# Side-chain swaps in a minibinder against a C_GCAxxG_C_C family protein

The target was a C_GCAxxG_C_C family protein from Bacillota.

Target sequence: MTLSELAVQEYTNGFNCSESIIRASNDYYDLNLHEEDMKMMAGFGSGMYTGLTCGALSASIAALSKKIIETKAHDQLDEIRPLSQKVVASFNKKLGHTQCAQIKPKHYTKEHKCKETVRLAAQSLEEVLSQEL

Starting binder: GFEALNALIASEEPLSLLTIYGTAQRVLTNMARSGELTQANLDEIKRLHRIIMKKNEYEEEDTETLAAAIQLEGQRLMQ

Structure prediction before any mutation:
């Protein structure tokens, strides 16, 4: 299954957009996150429930960090900075925005909620990592 | 004022988030540009937005998330 298919599956199982991305990424990239570890993404749903940064985007950056960073970001800035910038740029190109409150008017439906946003966020992460790693 | 939001309360047609939230954002920014954005006016925008969201059967989670978004943007514009 693609990362997008896994993430949409998690979302359909009742996880929020942030939880969906981190859980799918954990499986797809073998991140070795335990159930307890992934709970920290719960509060990033709905842009931290304030319509700020999309939770799927936040979780994509979290997954990228877990995959790349060995000790701390400042030791690997030449890797984490450009990769983070590319994930955000790709997300912004696909969704038109990075903030939950700006995305929902265009991509949210009562039937599917943020499923399309989750799918596109996972595509952005997968595309960037497949090209750069 | 609040004329655009009151019109949405009176609407007999189903309204999308683009219309509901977009109208609230437009009222907010217009008041900011005219020097009329006070905390009281911000609170009224949120109240009317919540009524319209509930009337159109959007879930409480989405209603309160977008109300929080209006609050944050309104506070930024008042600074």
């Amino acid at each position: 299954m693609t990362l997008s298919e896994l993430a949409v599956q998690e979302y359909t199982n009742g996880f929020n957009c942030s939880e969906s991305i981190i859980r799918a990424s954990n499986d797809y990239y073998d991140l070795n996150l335990h159930e307890e570890d992934m709970k920290m993404m719960a509060g990033f749903g709905s842009g931290m429930y304030t319509g700020l940064t999309c939770g799927a985007l936040s979780a994509s950056i979290a997954a990228l960090s877990k995959k790349i960073i060995e000790t701390k970001a400042h030791d690997q800035l030449d890797e984490i900075r450009p990769l983070s910038q590319k994930v955000v740029a790709s997300f912004n190109k696909k969704l038109g925005h990075t903030q939950c409150a700006q995305i929902k008017p265009k991509h949210y439906t009562k039937e599917h909620k943020c499923k399309e946003t989750v799918r596109l966020a996972a595509q952005s992460l997968e595309e960037v990592l497949s090209q750069e790693l | 004022g609040f004329e655009a939001l009151n019109a949405l309360i009176a609407s007999e047609e189903p309204l999308s988030l683009l219309t509901i939230y977009g109208t609230a954002q437009r009222v907010l920014t217009n008041m900011a540009r005219s020097g009329e954005l006070t905390q009281a006016n911000l609170d009224e925008i949120k109240r009317l937005h919540r009524i319209i969201m509930k009337k159109n059967e959007y879930e409480e989670e989405d209603t309160e998330t977008l109300a929080a978004a209006i609050q944050l943007e309104g506070q930024r514009l008042m600074q």

Every structure and binding change described here was computed by a predictive model, not measured.

## I45L/A69N

Basically, I45L/A69N pushed predicted binding upward. On binder helix 4, A69 had only grazed target T50, G51 and A101. N69 hydrogen-bonded to the backbone of T50 and rested against A101. Position 45, on helix 3, had no lasting target contact before or after, so the asparagine was the likelier contributor. This variant became the reference, the best design so far and the base for further swaps.

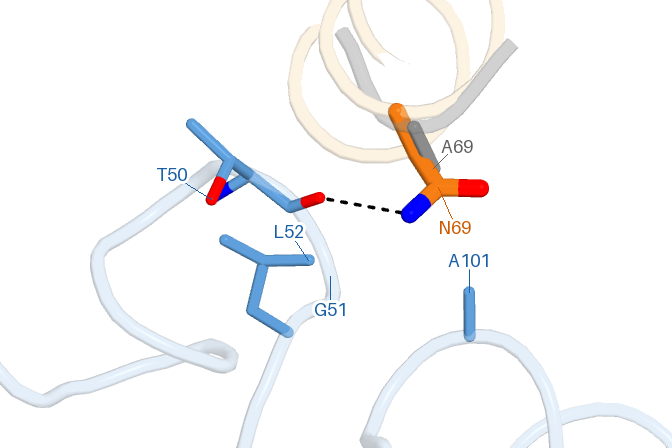
A69N beside target T50, G51, L52 and A101, with the old side chain gray, the new one orange and target residues blue. Throughout, dashed lines are the polar contacts of just the one model drawn; the text follows the consensus of the predictions, so the two can differ.

## Y21L/E57L/E59L/A68F

Owing to Y21L/E57L/E59L/A68F, the modelled complex weakened sharply. In the reference, binder Y21 lay against target A101, E57 brushed K110, E59 formed a salt bridge with K113, and A68 sat on T50. The variant could not be placed reliably, leaving its contacts unknown. Leucine cannot form a salt bridge, and phenylalanine may have been too bulky at 68. The reference stayed.

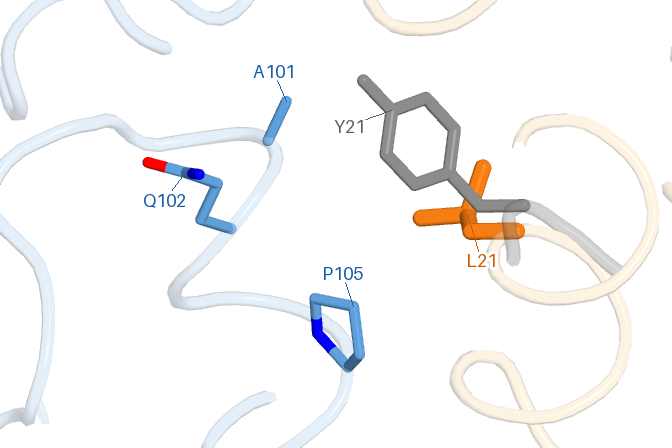
Y21L with target A101, Q102 and P105.

## E57R/E61K

With E57R/E61K in the binder, predicted affinity fell steeply. Loop residue 57 only skimmed target K110 as either side chain. On helix 4, E61 had hydrogen-bonded to target S46, whereas K61 found no stable partner. Both swaps turned negative charges positive near a lysine-rich surface, so repulsion was a plausible cause. Neither was kept.

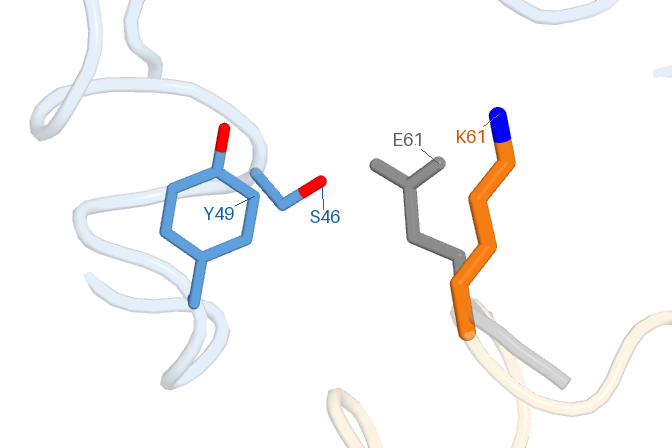
E61K with target S46 and Y49.

## Y21I/L66E

On a quick pass, Y21I/L66E seemed to hurt modelled binding. Binder Y21 on helix 2 and L66 on helix 4 had both covered target A101. I21 touched P105 instead, and E66 paired with K104. The new salt bridge apparently did not make up for the nonpolar contact lost at A101, and the pair was dropped.

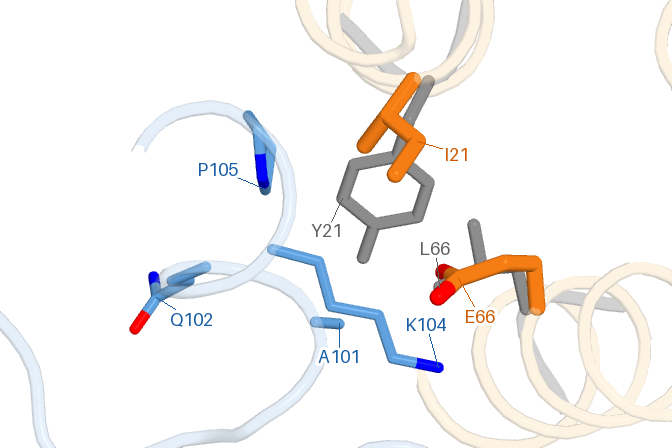
Y21I and L66E with target A101, Q102, K104 and P105.

## L18E/Q39E

L18E/Q39E moved predicted binding upward. On binder helix 2, E18 preserved the leucine's contact with target P105 and added a salt bridge to K106. Position 39, on helix 3, had no consistent target contact in either form. The gain could have come from the bridge or from a more negative binder overall. Both swaps entered the reference.

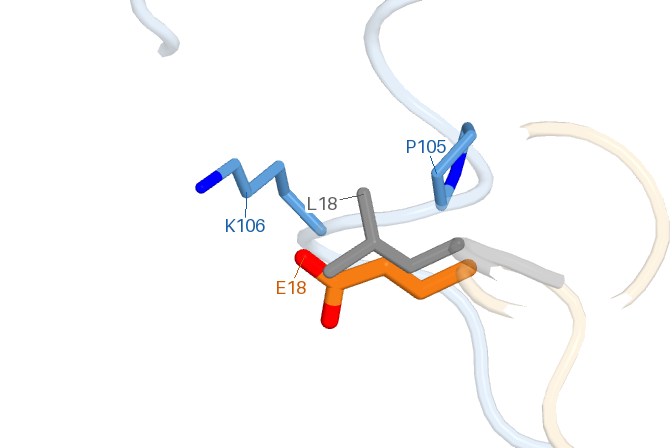
L18E with target P105 and K106.

## P14E/L48K/E59D/D62V

Owing to P14E/L48K/E59D/D62V, the computed complex strengthened. In the binder's loops, E14 bridged to target K110 where proline had made no lasting contact, and D59 retained the bridge to K113. Position 48 on helix 3 remained without a partner.

On helix 4, V62 gave up the aspartate's salt bridge to target K104 and hydrogen bond to Y108, but nestled against both residues. Lysine's hydrocarbon stem and tyrosine's ring can make good nonpolar partners. Binder L17 also gained contact with target P105. No swap could be credited alone, and all four were carried forward.

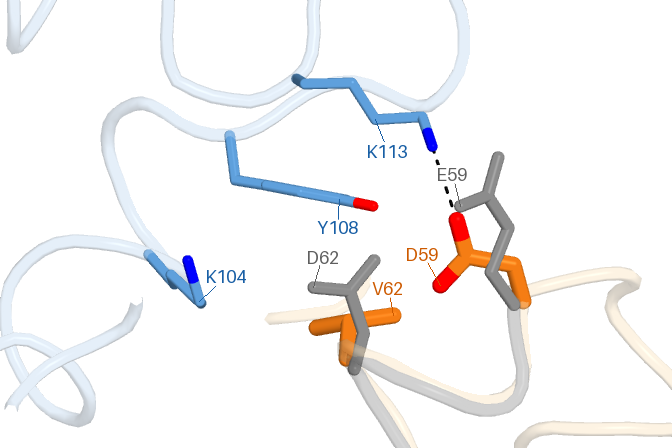
D62V and E59D with target K104, Y108 and K113.

## Y21F/N69P

When the binder carried Y21F/N69P, its expected affinity dropped markedly. F21 still met target A101, but P69 lost the asparagine's hydrogen bond to T50 and its contact with G51. Binder T65 also came away from target Y49 and T50, and L72 from T50. Proline cannot donate a hydrogen bond and may have distorted helix 4, which would explain the wider losses. The reference was unchanged.

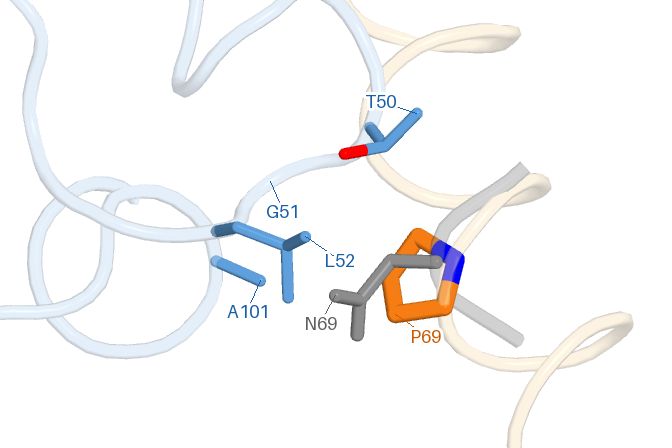
N69P with target T50, G51, L52 and A101.

## E18R/V62I

At first glance, E18R/V62I looked binding-neutral in the prediction. Binder I62 lay against target K104 and Y108 just as valine had. R18 lost the salt bridge to target K106 and only brushed that residue and P105. Unless the swaps offset each other, the bridge mattered little and position 62 had room for another carbon. The reference was retained.

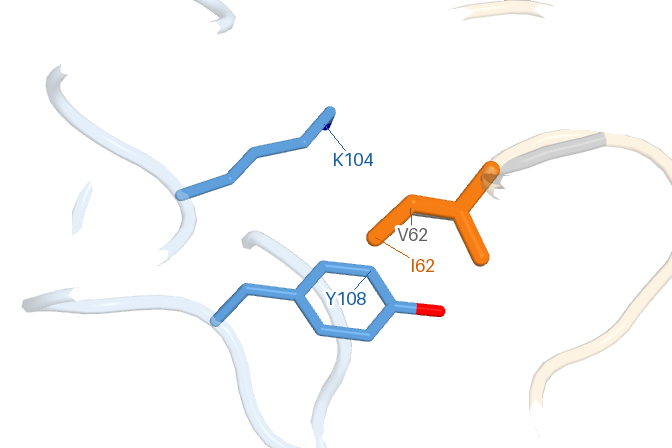
V62I with target K104 and Y108.

## E18Q/N56Y/V62A/A68D

E18Q/N56Y/V62A/A68D drove predicted binding far downward. Binder Q18 touched target P105 and K106 without a salt bridge, and Y56 preserved a backbone hydrogen bond to K110. The smaller A62 held Y108 but lost K104, while D68 only grazed Y49 and T50.

Elsewhere, binder E14 lost its bridge to target K110, and L17 lost K104 and Y108. New contacts from binder Y21 to target P105 and from D59 to Y108 apparently could not offset the thinner nonpolar packing. The variant was discarded.

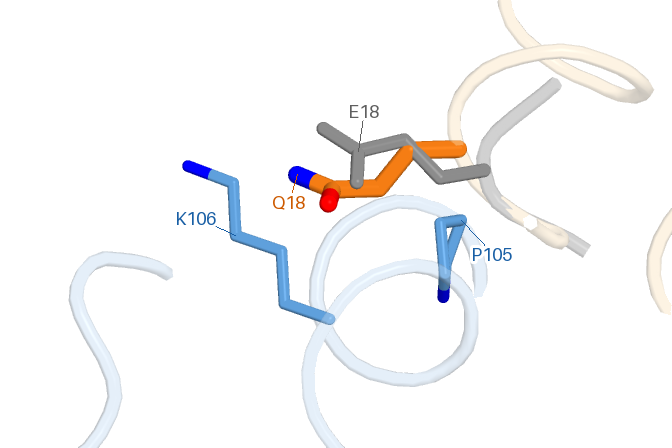
E18Q with target P105 and K106.

## E18D/D59T

Owing to E18D/D59T, the predicted complex weakened greatly. The shorter binder D18 stayed on target P105 but no longer bridged to K106. T59 lost the aspartate's bridge to target K113 and gained nothing in exchange. Since E18R/V62I had shed the K106 bridge at little cost, position 59 was the stronger suspect. The reference stood.

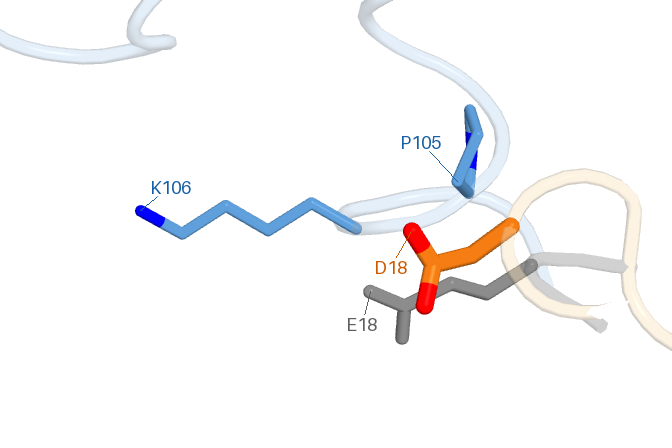
E18D with target P105 and K106.

## N6D/T29S/V62D/N69A

Carrying N6D/T29S/V62D/N69A lowered the binder's expected affinity. Positions 6 and 29, on helices 1 and 2, had no regular target contact either way. D62 formed salt bridges with target K104 and K113 and a hydrogen bond with Y108. A69 lost the hydrogen bond to target T50 and made only faint contact. Extra charge pairs thus did not ensure a better prediction, though the loss at 69 may have masked their value. These swaps were left behind.

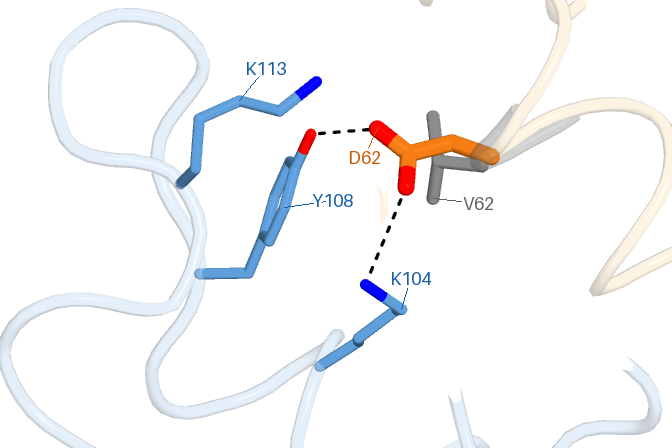
V62D with target K104, Y108 and K113.

## L17N/D59E

A quick look at L17N/D59E suggested heavy damage to modelled binding. Binder L17 on helix 2 had fitted against target K104, P105 and Y108, whereas polar N17 only skimmed K104 and P105. E59 kept the bridge to target K113, and binder Y21 picked up P105. With that bridge intact, losing the leucine's nonpolar surface was the likelier cause. The reference held.

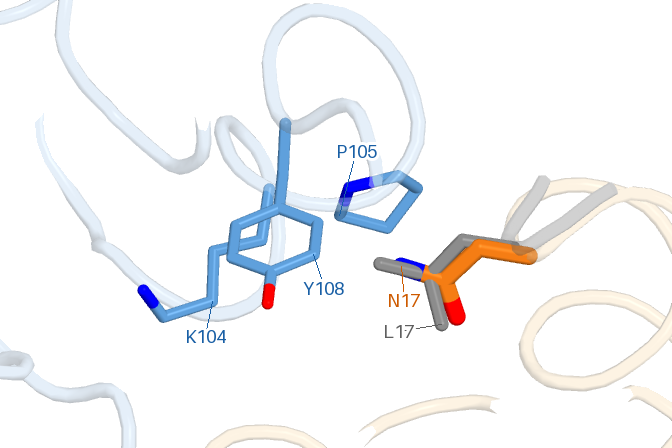
L17N with target K104, P105 and Y108.

## E18S/A68R

Basically, E18S/A68R pushed computed binding downward. Binder S18 lost the bridge to target K106 and hardly reached P105. R68 lay on target T50 as alanine had, adding bulk and positive charge without finding a new partner. The contacts did not settle which swap was responsible, and neither was adopted.

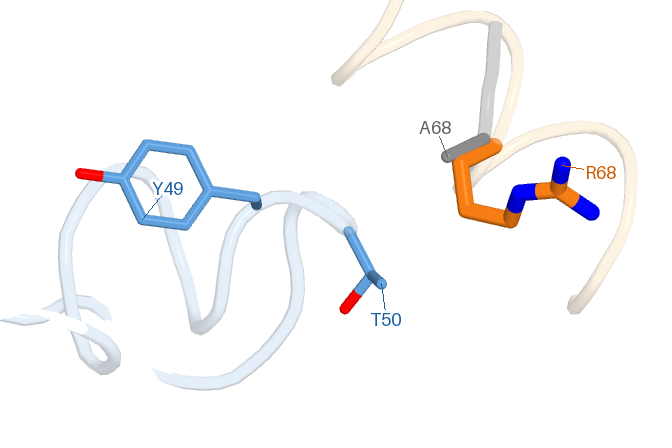
A68R with target Y49 and T50.

## V62Q/A68L

As a result of V62Q/A68L, the modelled complex weakened. Binder Q62 stayed against target Y108 but exchanged valine's packing on K104 for a hydrogen bond. L68 touched only target T50, like the alanine, and binder L17 lost contact with P105. A polar group at 62 or extra bulk at 68 may have disturbed the fit. The reference remained.

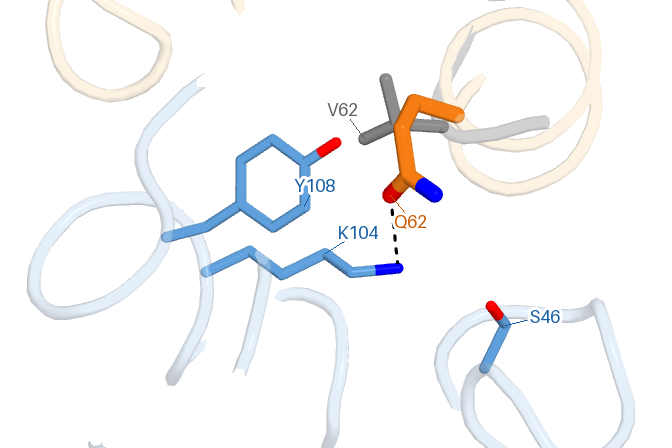
V62Q with target S46, K104 and Y108.

## E14N/E18L/A68D/N69H

With E14N/E18L/A68D/N69H, the binder's predicted affinity fell. N14 replaced the salt bridge to target K110 with a hydrogen bond, and L18 kept P105 but lost K106. D68 made only glancing contact with target Y49 and T50. H69 lay against T50, G51 and A101 without the backbone hydrogen bond.

Binder T65 lost target Y49 and T50, while Y21 gained P105 and D59 hydrogen-bonded to Y108. A looser grip by helix 4 on the T50 loop probably contributed. The variant was set aside.

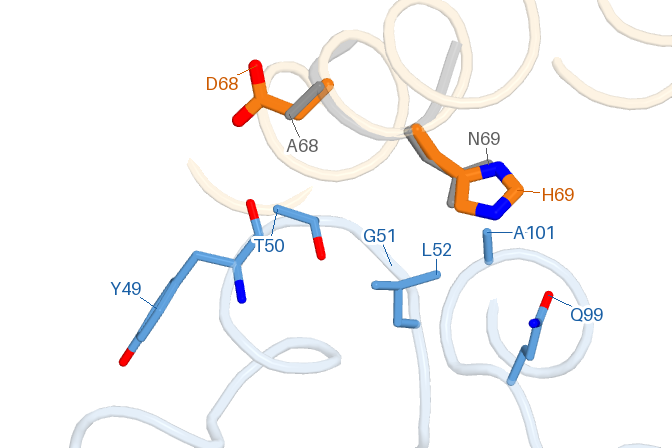
N69H and A68D with target Y49, T50, G51, L52, Q99 and A101.

## Y58D/T65Q

On a quick pass, Y58D/T65Q seemed to hurt predicted binding badly. Binder loop residue Y58 had leaned on target Y108 and K110, but D58 merely brushed K110. On helix 4, Q65 kept threonine's contacts with target S46, Y49 and T50, reached G51 and K104, and hydrogen-bonded to the S46 backbone. The missing aromatic ring may have outweighed these gains, or glutamine may have crowded the site. Both swaps were rejected.

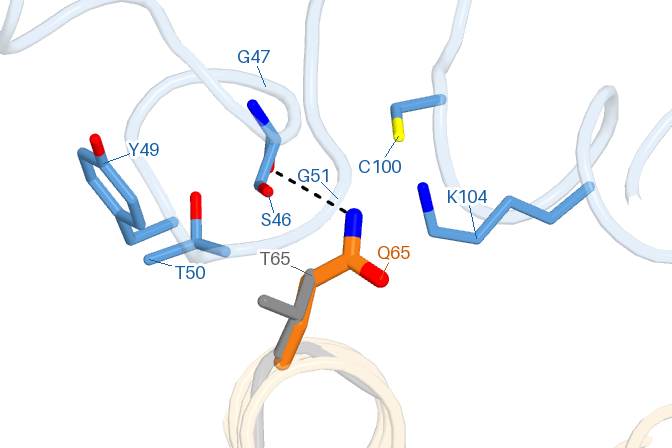
T65Q with target S46, G47, Y49, T50, G51, C100 and K104.

## L17A/E61R/L66N/L72S

L17A/E61R/L66N/L72S sent computed binding steeply downward. Binder L17 had covered target K104, P105 and Y108, E61 had met S46 and Y49, L66 had touched A101, and L72 had rested on T50 and L52. None of the replacements held a stable contact, and the binder docked differently. Removing three leucines and reversing a charge probably left too little to anchor it. The reference was kept.

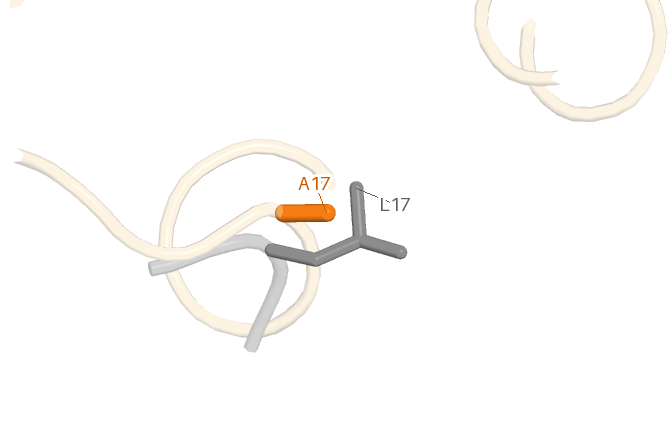
L17A, with the old binder laid onto the new pose and no target residue close enough to be drawn.

## E18Y/Y21W/E61R/L66D

Owing to E18Y/Y21W/E61R/L66D, the predicted complex became much weaker. No trustworthy arrangement emerged, so new contacts could not be read. The swaps enlarged the binder residues that had faced target P105 and A101, reversed the charge beside S46, and put an acid where L66 had covered A101. Any of these could have contributed, and none was carried forward.

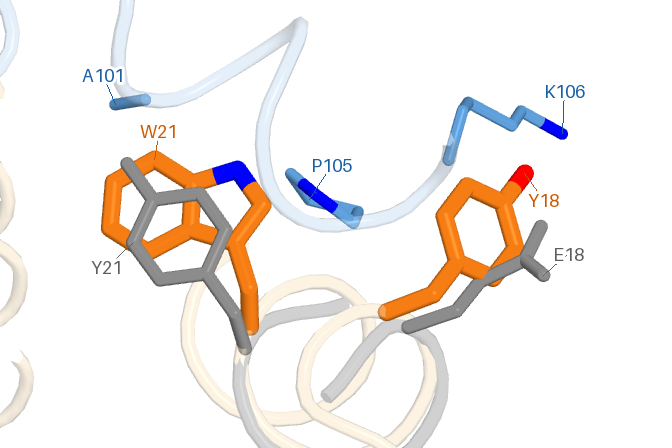
E18Y and Y21W, laid onto the earlier design's pose, with target A101, P105 and K106.

## E18A/E61D

When the binder carried E18A/E61D, its expected affinity held about steady. A18 lost the bridge to target K106 and only grazed P105. D61 lost the hydrogen bond to target S46 and was left in light contact with S46 and Y49. Neither bond appeared essential, suggesting that charge mattered more than reach at 61. The reference did not change.

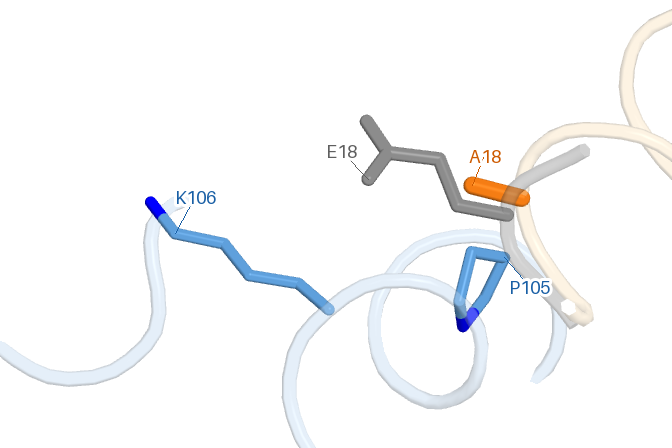
E18A with target P105 and K106.

## The best design and what the target wants

The best design carried P14E/L18E/Q39E/I45L/L48K/E59D/D62V/A69N. Its predicted binding was far better than that of the starting binder, and its interface was modelled with confidence.

Final binder: GFEALNALIASEEELSLETIYGTAQRVLTNMARSGELTEANLDELKRKHRIIMKKNEYDEEVTETLAANIQLEGQRLMQ

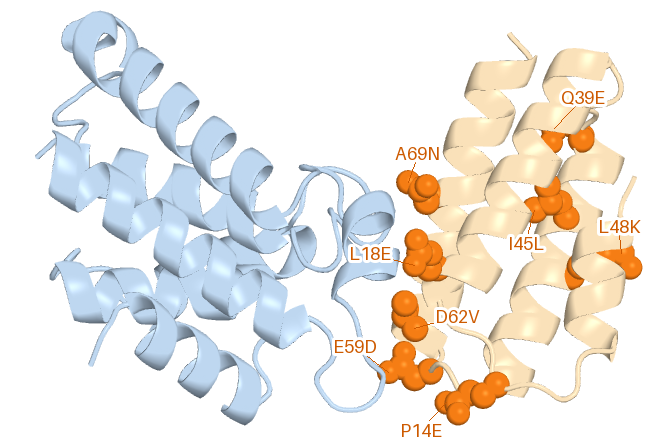
The final complex, with the target pale blue, the binder pale orange and side chains that differ from the start as orange spheres.

Because swaps always came in groups, each position's preference is an inference. The predictions favored nonpolar cover over target K104, P105 and Y108, supplied by binder L17, valine or isoleucine at 62, and Y58 against Y108 and K110. They also favored keeping binder Y21 and L66 over target A101.

Along the target loop from S46 to L52, the preferred binder residues were a compact threonine at 65, a small alanine at 68 and leucine at 72. Asparagine at 69 supplied a hydrogen bond to the target's T50 backbone.

Around these contacts, the predictions favored acidic binder residues: E14 for target K110, an acid at 59 for K113, and glutamate or aspartate at 61. Position 18 was more forgiving, and its bridge to target K106 seemed optional.

The changes to avoid were positive charge at 61, proline at 69, bulk or charge at 68, and small or polar replacements for the nonpolar anchors. Variants that traded those anchors for new salt bridges or hydrogen bonds were predicted to bind less well.